# Tuning a minibinder against a PTS nitrogen regulatory IIA protein

The target was the PTS system nitrogen regulatory IIA component from Alphaproteobacteria, possibly one domain of it.

Target sequence: MPNLGELLRPNSVIYRVKGVGRKEVLANLAKLAADAFGADQSLVYENALAREALGGTGVGDGVAVPHARIKDLEKSCGVFALLETPVDFEAPDGKPADLVFLLLSPEDSGADHLKALAKITRALRQPNLRASLRAARSSEALLAVLTAVEREEVA

Starting minibinder: SEEEEEIEEILEQIEVIIEIFEEFSEELEEEDEEGFEDEEDFEFFRSLLIILILDFLMDAMKYIRRRRQ

The two are predicted to dock like this:
Amino acid sequence: MPNLGELLRPNSVIYRVKGVGRKEVLANLAKLAADAFGADQSLVYENALAREALGGTGVGDGVAVPHARIKDLEKSCGVFALLETPVDFEAPDGKPADLVFLLLSPEDSGADHLKALAKITRALRQPNLRASLRAARSSEALLAVLTAVEREEVA
Amino acid sequence: SEEEEEIEEILEQIEVIIEIFEEFSEELEEEDEEGFEDEEDFEFFRSLLIILILDFLMDAMKYIRRRRQ
Repeated sequence: MPNLGELLRPNSVIYRVKGVGRKEVLANLAKLAADAFGADQSLVYENALAREALGGTGVGDGVAVPHARIKDLEKSCGVFALLETPVDFEAPDGKPADLVFLLLSPEDSGADHLKALAKITRALRQPNLRASLRAARSSEALLAVLTAVEREEVA
Repeated sequence: SEEEEEIEEILEQIEVIIEIFEEFSEELEEEDEEGFEDEEDFEFFRSLLIILILDFLMDAMKYIRRRRQ
């Protein structure tokens, strides 16, 4: 199972991403995935949006976990964004999301995709982690906070 | 065979969803001693479970549709 740090790169973590709707946010994240990991930008956008159409990926307290399985992707990767303006991802508590973690997995990842989703969601469920992410003032600070989660898990 | 491999992949994903559900059930039992009423934890768990089930179904239906064509 990949660690959060293995999913992320410095240029796949973005501070104050713009977007007024779910589609615009996902389009921005798909571009970052292409830039950071060489992922197929159109396929990332289309598959993530198709997944959102089944039911939003908001989990509450301003957190959303959009995701997709991508043909020809070699390994799982992630894009994390702190949104400048929260956006509706259909969370059950009715709150729009400002903490968005896009998970991309190889098409043949099977159960590993599910394990990664659970790990990301459990981490972002922690109030202290959300507060630290919202207090961050740069992409580097966001990455550092996300990487520290793995350090505590190993202890 | 191809069919056996597809079935094994489906079963493995079901097993993982069950493992995740069991882990959350253990967490809820520990909090139950304190008279836990935090709806946010239940909503996170329900949301995660729905997300995993929908992702699994979407993936499984691709295999079924390819074989039906």

Every structure and change in binding here was computed, not measured.

## E43L, R46V and M58I

In the binder's second helix, E43 sat near the like-charged target D93, R46 had no lasting contact, and M58 packed against target A50, R51 and L54. With these substitutions, predicted binding improved, and the variant became the template, the base for further changes.

L43 packed against D93, V46 remained unengaged, and I58 kept only target L54. Binder D55 also switched its salt bridge from target R69 to R51. Removing charge repulsion probably helped, though no substitution was tested alone.

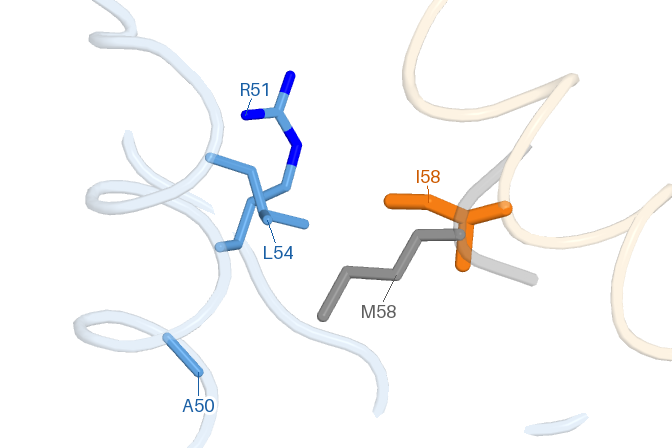
M58I beside target A50, R51 and L54, with the old side chain gray, the new one orange and target residues blue. Dashes in these pictures mark polar contacts in a single prediction; some don't hold up in repeat predictions, and the text doesn't count them.

## E23I, F44I and D55K

E23, in the first helix, formed a salt bridge with target R122. In the second, F44 lay against target V59, G60, V63, T121 and R125, while D55 paired with R51 and hydrogen-bonded to H67 and H113. The outcome was a large predicted loss of binding.

The variant could not be placed reliably on the target. Putting lysine beside an arginine, while removing another acid and an aromatic ring, plausibly undermined several anchors at once.

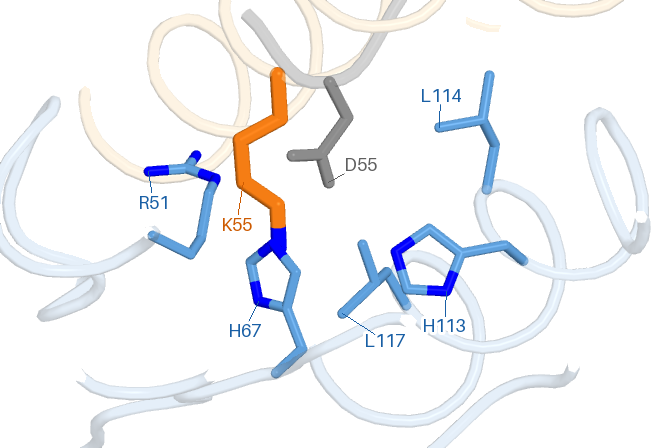
D55K, overlaid on the template's pose, near target R51, H67 and H113.

## E9D and F44Y

First-helix E9 had no consistent partner, while F44 covered the target patch around V59 and T121. The pair appeared to boost binding in the predictions and joined the template.

D9 hydrogen-bonded to the backbone of target G110 and A111, where a helix begins and exposed amide groups welcome a carboxylate. Y44 packed against T121 and R125. The new hydrogen bonds offered a likely explanation, although the tyrosine may have contributed.

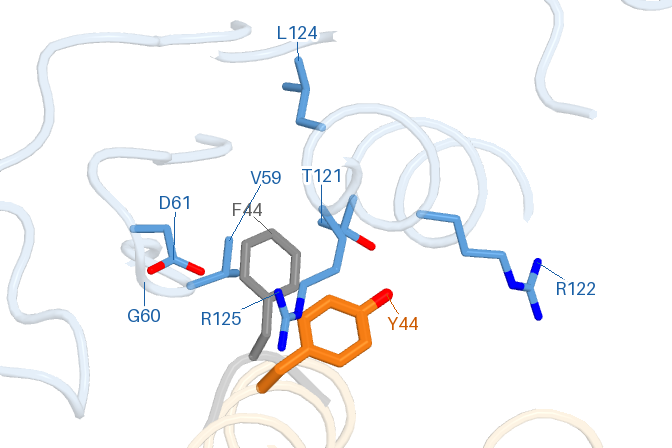
F44Y among target V59, G60, T121 and R125.

## V16Q and I58W

V16, in the first helix, touched target L114 and K115, and I58 rested on target L54. Here, modelled binding suffered.

Q16 added contact with A111, while W58 found no new partner. Binder D9 lost its backbone hydrogen bonds, suggesting that the larger side chains had nudged the first helix away from a useful position.

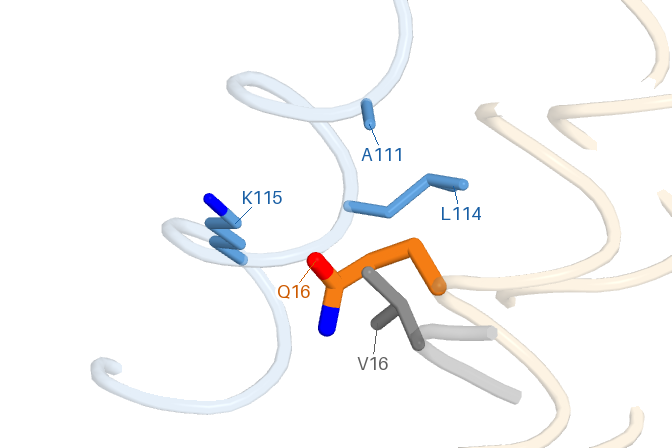
V16Q beside target A111, L114 and K115.

## D9G and E12P

D9 held the target backbone at G110 and A111. One turn along, E12 packed against A111 and formed a salt bridge with target K115. The result was a steep drop in predicted binding.

Both replacements merely grazed A111. Glycine has no side chain to accept hydrogen bonds, and both glycine and proline tend to destabilize helices, so the variant probably lost local structure along with contacts.

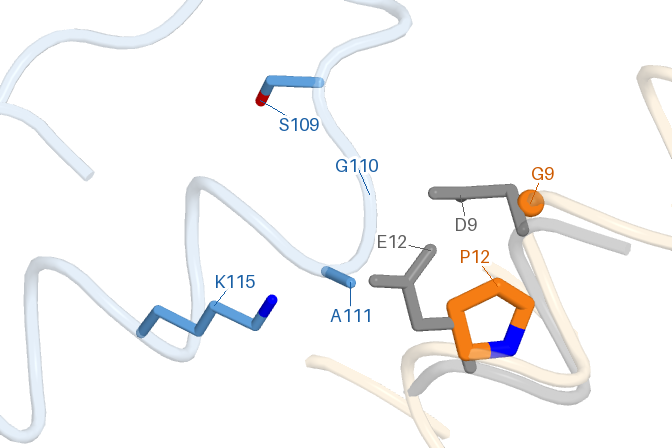
D9G and E12P near target G110, A111 and K115.

## D9N, Y44F and L52F

Besides D9's backbone bonds, this variant altered Y44, against target T121 and R125, and second-helix L52, against target L114 and L117. By the calculations, it appeared to compromise binding severely.

N9 only brushed the target loop. F44 kept its neighbors and added V59, while F52 added A118. That extra packing apparently could not offset the missing carboxylate, although losing the tyrosine hydroxyl or enlarging position 52 may also have hurt.

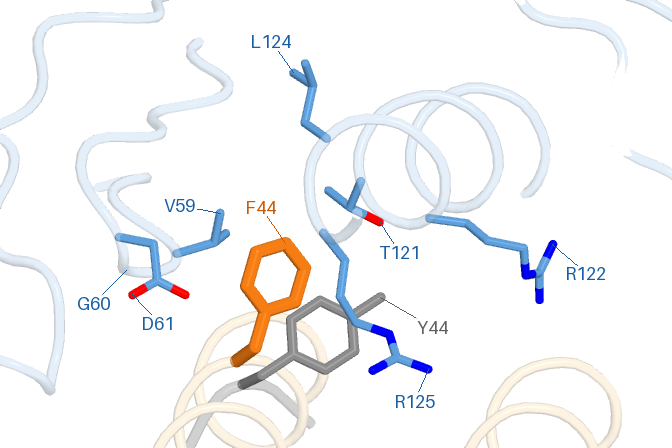
Y44F among target V59, T121 and R125.

## E12S and E40D

E12 contacted target A111 and K115, while second-helix E40 sat close to the negatively charged target D61. Predicted binding was essentially unaffected, and the template stayed.

S12 gave up the salt bridge, suggesting that it was dispensable. D40 still placed a negative charge beside D61, leaving that mismatch unresolved.

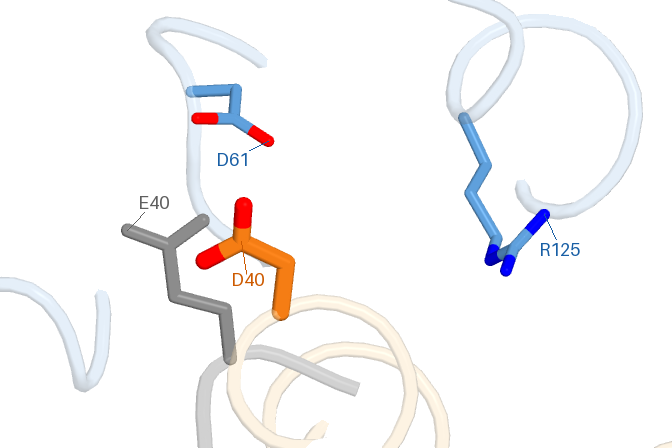
E40D near target D61 and R125.

## D9E, L48Y and I51V

D9 bonded to the target backbone. In the second helix, L48 packed against target A118 and T121, while I51 touched T57 and made a backbone hydrogen bond to R51. The outcome was a loss of computed binding.

E9 retained the bonds to G110 and A111, and Y48 kept leucine's partners. V51 made only glancing contacts. Looser packing or glutamate's greater flexibility might have mattered, but the contacts did not settle the cause.

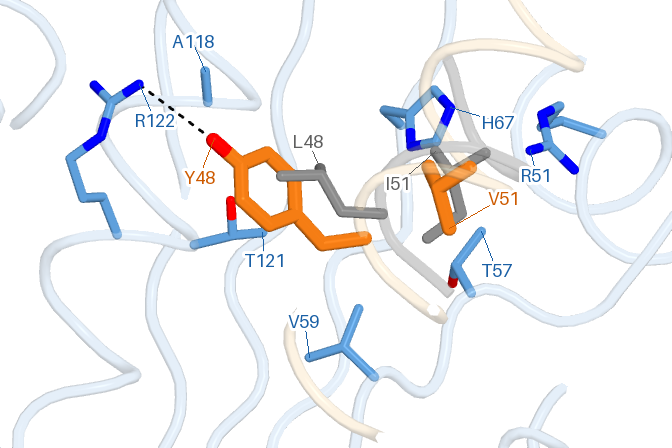
I51V and L48Y with target R51, T57, A118 and T121.

## E23Y and D59Q

Both original residues formed salt bridges, E23 with target R122 and second-helix D59 with target R69. The predictions suggested that these substitutions weakened binding.

Y23 and Q59 still touched their respective arginines, but without an opposing charge. Simple packing seemed a poor replacement for ion pairing.

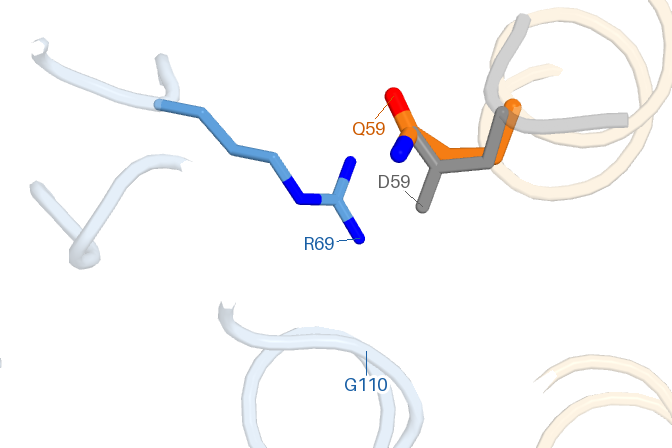
D59Q beside target R69 and G110.

## I20S and E23D

First-helix I20 lightly touched target A118 and R122, next to the salt bridge between E23 and R122. With this pair, predicted binding declined.

S20 hydrogen-bonded to R122 and D23 kept the salt bridge, but binder D9 lost its bond to G110. The shorter side chains may have shifted the helix, and serine and aspartate are also relatively poor helix formers.

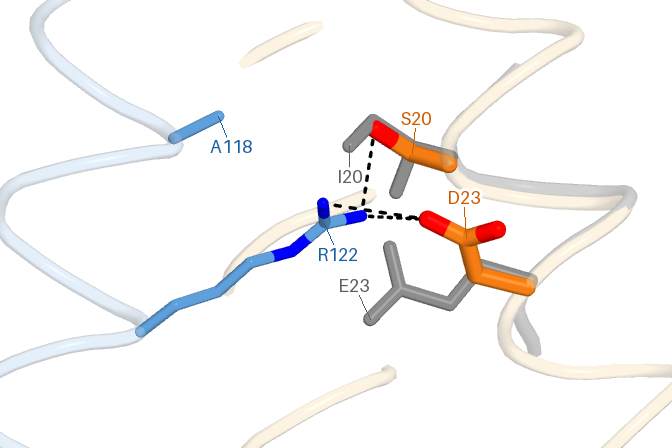
I20S and E23D near target A118 and R122.

## D9N, L52I and L54V

D9 engaged target G110 and A111, L52 covered target L114 and L117, and the binder's second-helix L54 packed against target R51 and L54. The modelled outcome was weaker binding.

N9 again failed to reproduce aspartate's hydrogen bonds. I52 lost L117, while V54 kept both partners. The shortfall therefore probably lay at position 9, position 52 or both.

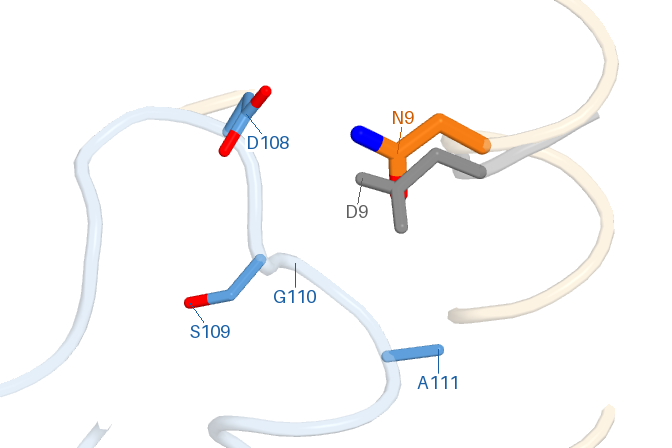
D9N beside target D108, S109, G110 and A111.

## D9Y, Q13L and Y44L

D9 and its first-helix neighbor Q13 both contacted target G110 and A111, with Q13 also reaching L114. Y44 lay against target T121 and R125. In the model, these substitutions appeared to damage binding badly.

Y9 scarcely reached G110, L13 kept only A111, and L44 touched V59 and R125 but lost T121. Binder E12 lost its contacts too. Both ends of the interface had probably loosened.

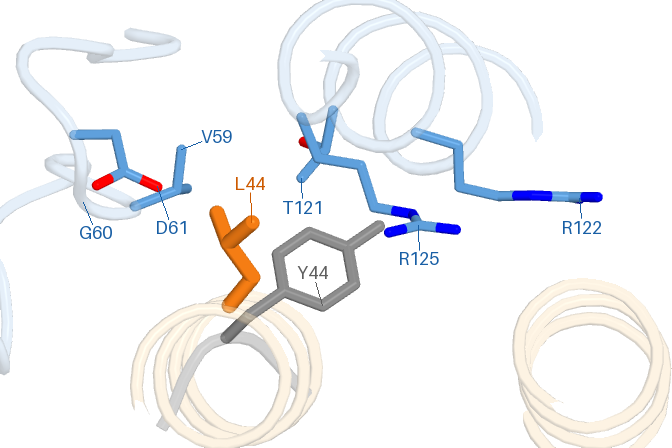
Y44L among target V59, T121 and R125.

## E12A, I51V and L54V

E12 paired with target K115, I51 contacted target R51 and T57, and binder L54 touched target R51 and L54. Predicted binding hardly changed, and the template was retained.

A12 lost the salt bridge, V51 kept its backbone hydrogen bond, and V54 kept R51. These positions seemed to tolerate trimming, which made I51V a less likely sole cause of the earlier loss alongside D9E and L48Y.

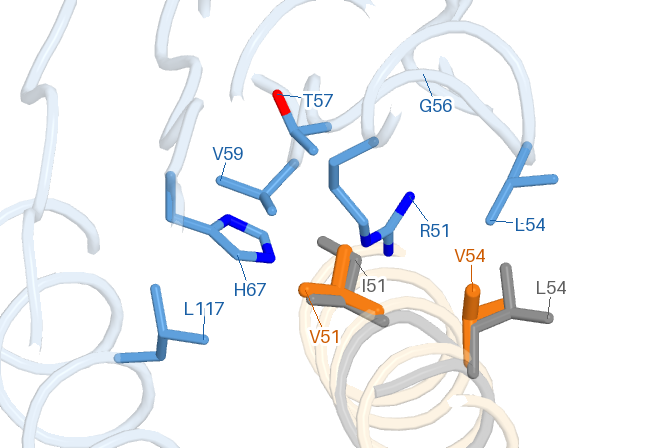
I51V and L54V near target R51, L54 and T57.

## S47G and L48Y

In the second helix, S47 packed against target P92, and L48 against target A118 and T121. The outcome was a predicted gain in binding, and this variant became the template.

G47 made only faint contact. Y48 kept leucine's packing and added a hydrogen bond to R122, while binder Y44 gained target V59, G60 and D61. L48Y had lacked that bond in its earlier, losing combination, so its value seemed to depend on context. Glycine may have made room for both tyrosines to settle.

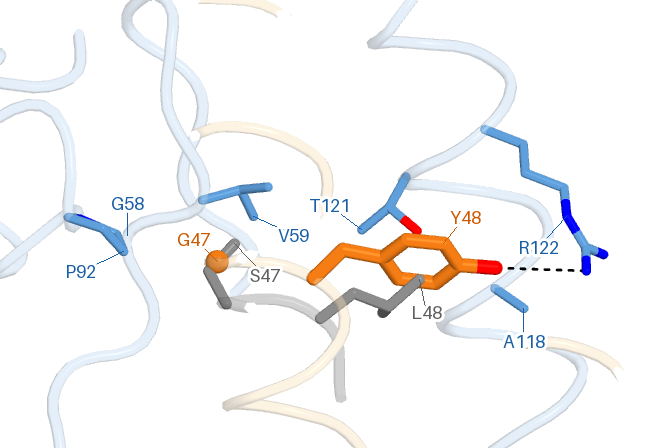
L48Y and S47G with target V59, P92, A118, T121 and R122.

## I20M, E40K and Y44M

I20 grazed target A118 and R122, and E40 sat near target D61 while pairing with K95. Y44 now spanned target V59, G60, D61, V63, T121, L124 and R125, hydrogen-bonding to the backbone of T121 and R125. The calculations pointed to reduced binding.

M20 had no stable partner. K40 paired with D61 but approached the positive R130, trading one repulsion for another. M44 lost T121, L124 and the hydrogen bonds, probably a costly sacrifice.

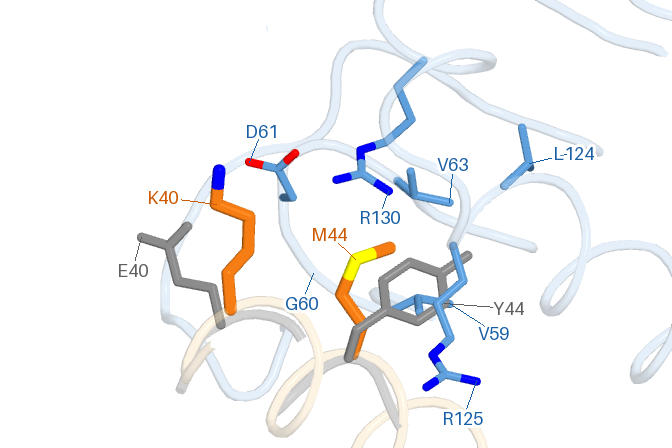
Y44M and E40K among target V59, D61, R125 and R130.

## E23Y, Y44D and D55Q

E23 now formed salt bridges with target R122 and R125, Y44 filled its broad pocket, and D55 engaged target R51, H67 and H113. With these replacements, predicted binding fell sharply.

No trustworthy bound arrangement emerged. Removing two well-paired acids and putting a charge into a largely hydrophobic pocket near target D61 were all plausible causes.

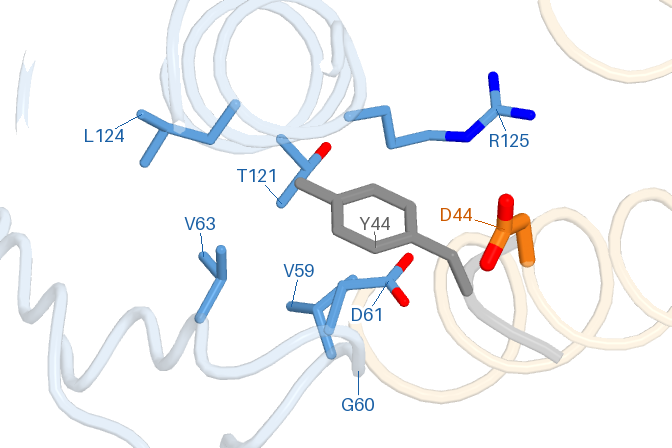
Y44D with target V59, D61, V63, T121 and L124.

## F24Y and Y48Q

First-helix F24 had no persistent contact, while Y48 packed against target A118 and T121 and hydrogen-bonded to R122. The result was no real change in predicted binding, so the template stood.

Y24 just brushed R125. Q48 packed against T121 and hydrogen-bonded to it, suggesting that a different polar contact could stand in for tyrosine's.

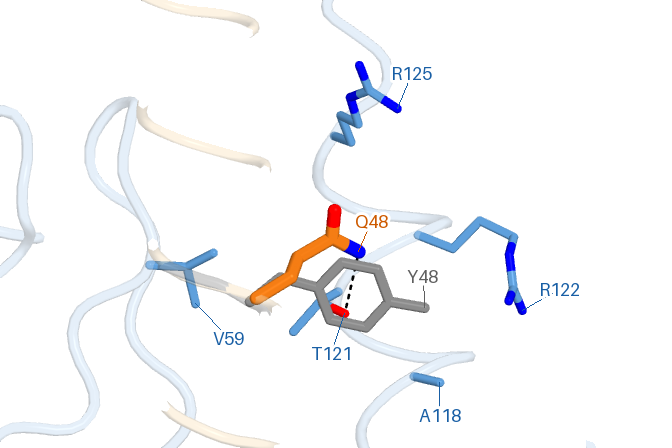
Y48Q near target A118, T121 and R122.

## E23N and I50K

E23 paired with target R122 and R125, and second-helix I50 lightly touched target P92. In the predictions, this pair appeared to impair binding.

K50 gained a hydrogen bond to the backbone of target E90, but N23 made only slight contact with R122. The new bond probably could not repay the lost salt bridges.

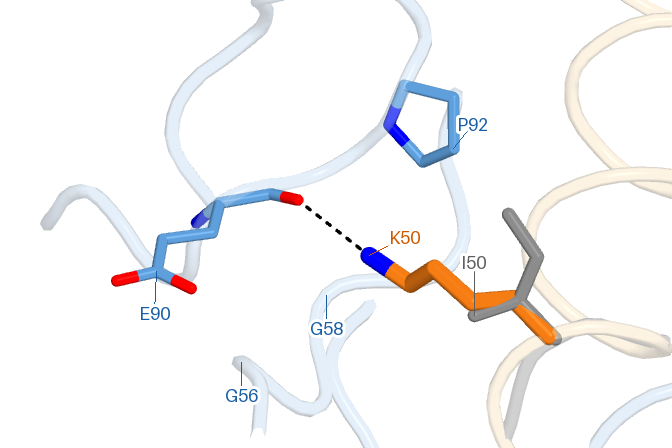
I50K near target E90 and P92.

## D9L, D41E and Y48M

D9 hydrogen-bonded to target S109 and the backbone of G110 and A111. Second-helix D41 paired with target R125, and Y48 bonded to R122. The outcome was a large loss of computed binding.

L9 and E41 barely met their former partners, while M48 packed against T121 and R122 without a hydrogen bond. Losing polar contacts at all three sites likely explained the drop.

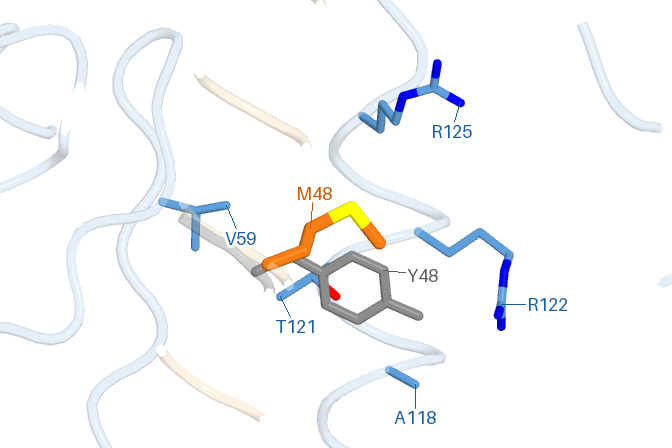
Y48M near target A118, T121 and R122.

## What the target wants from a binder

The best design carried E9D, E43L, F44Y, R46V, S47G, L48Y and M58I. It had a confidently modelled interface and far better predicted binding than the start.

Final sequence: SEEEEEIEDILEQIEVIIEIFEEFSEELEEEDEEGFEDEEDFLYFVGYLIILILDFLIDAMKYIRRRRQ

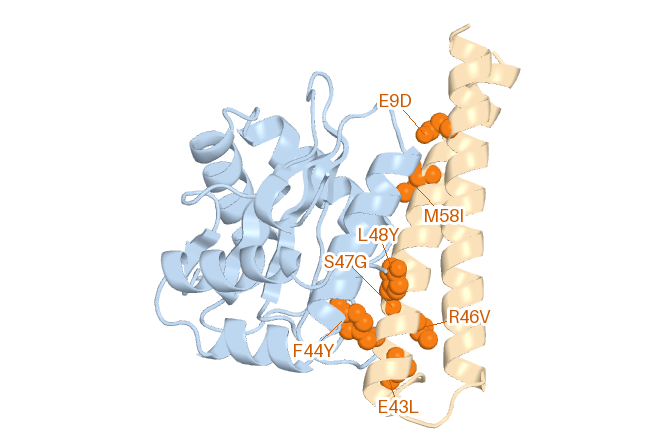
The final complex, with the target pale blue, the binder pale orange and side chains that differ from the start as orange spheres.

Because substitutions came in groups, lessons about single positions remain inferences. The predictions favored aspartate at binder position 9, against the target backbone at G110 and A111, and tyrosine at 44, between target V59 and R125. Every variant that replaced either fared worse. They also favored acids facing the target's arginines: E23 at R122 and R125, D41 at R125, D55 at R51 and its neighboring histidines, and D59 at R69.

Among these anchors, the models favored leucine at binder position 52 against target L114 and L117, and an uncharged residue at 43 beside target D93. Position 48 seemed to suit a side chain that could both pack and hydrogen-bond, tyrosine or glutamine, with glycine at 47. Positions 12, 51 and 54 tolerated smaller residues.

The predictions argued against neutralizing or reversing the anchoring acids, removing the ring at 44, or placing glycine and proline in the first helix's contact region. Extra contacts elsewhere did not appear to make up for a lost anchor.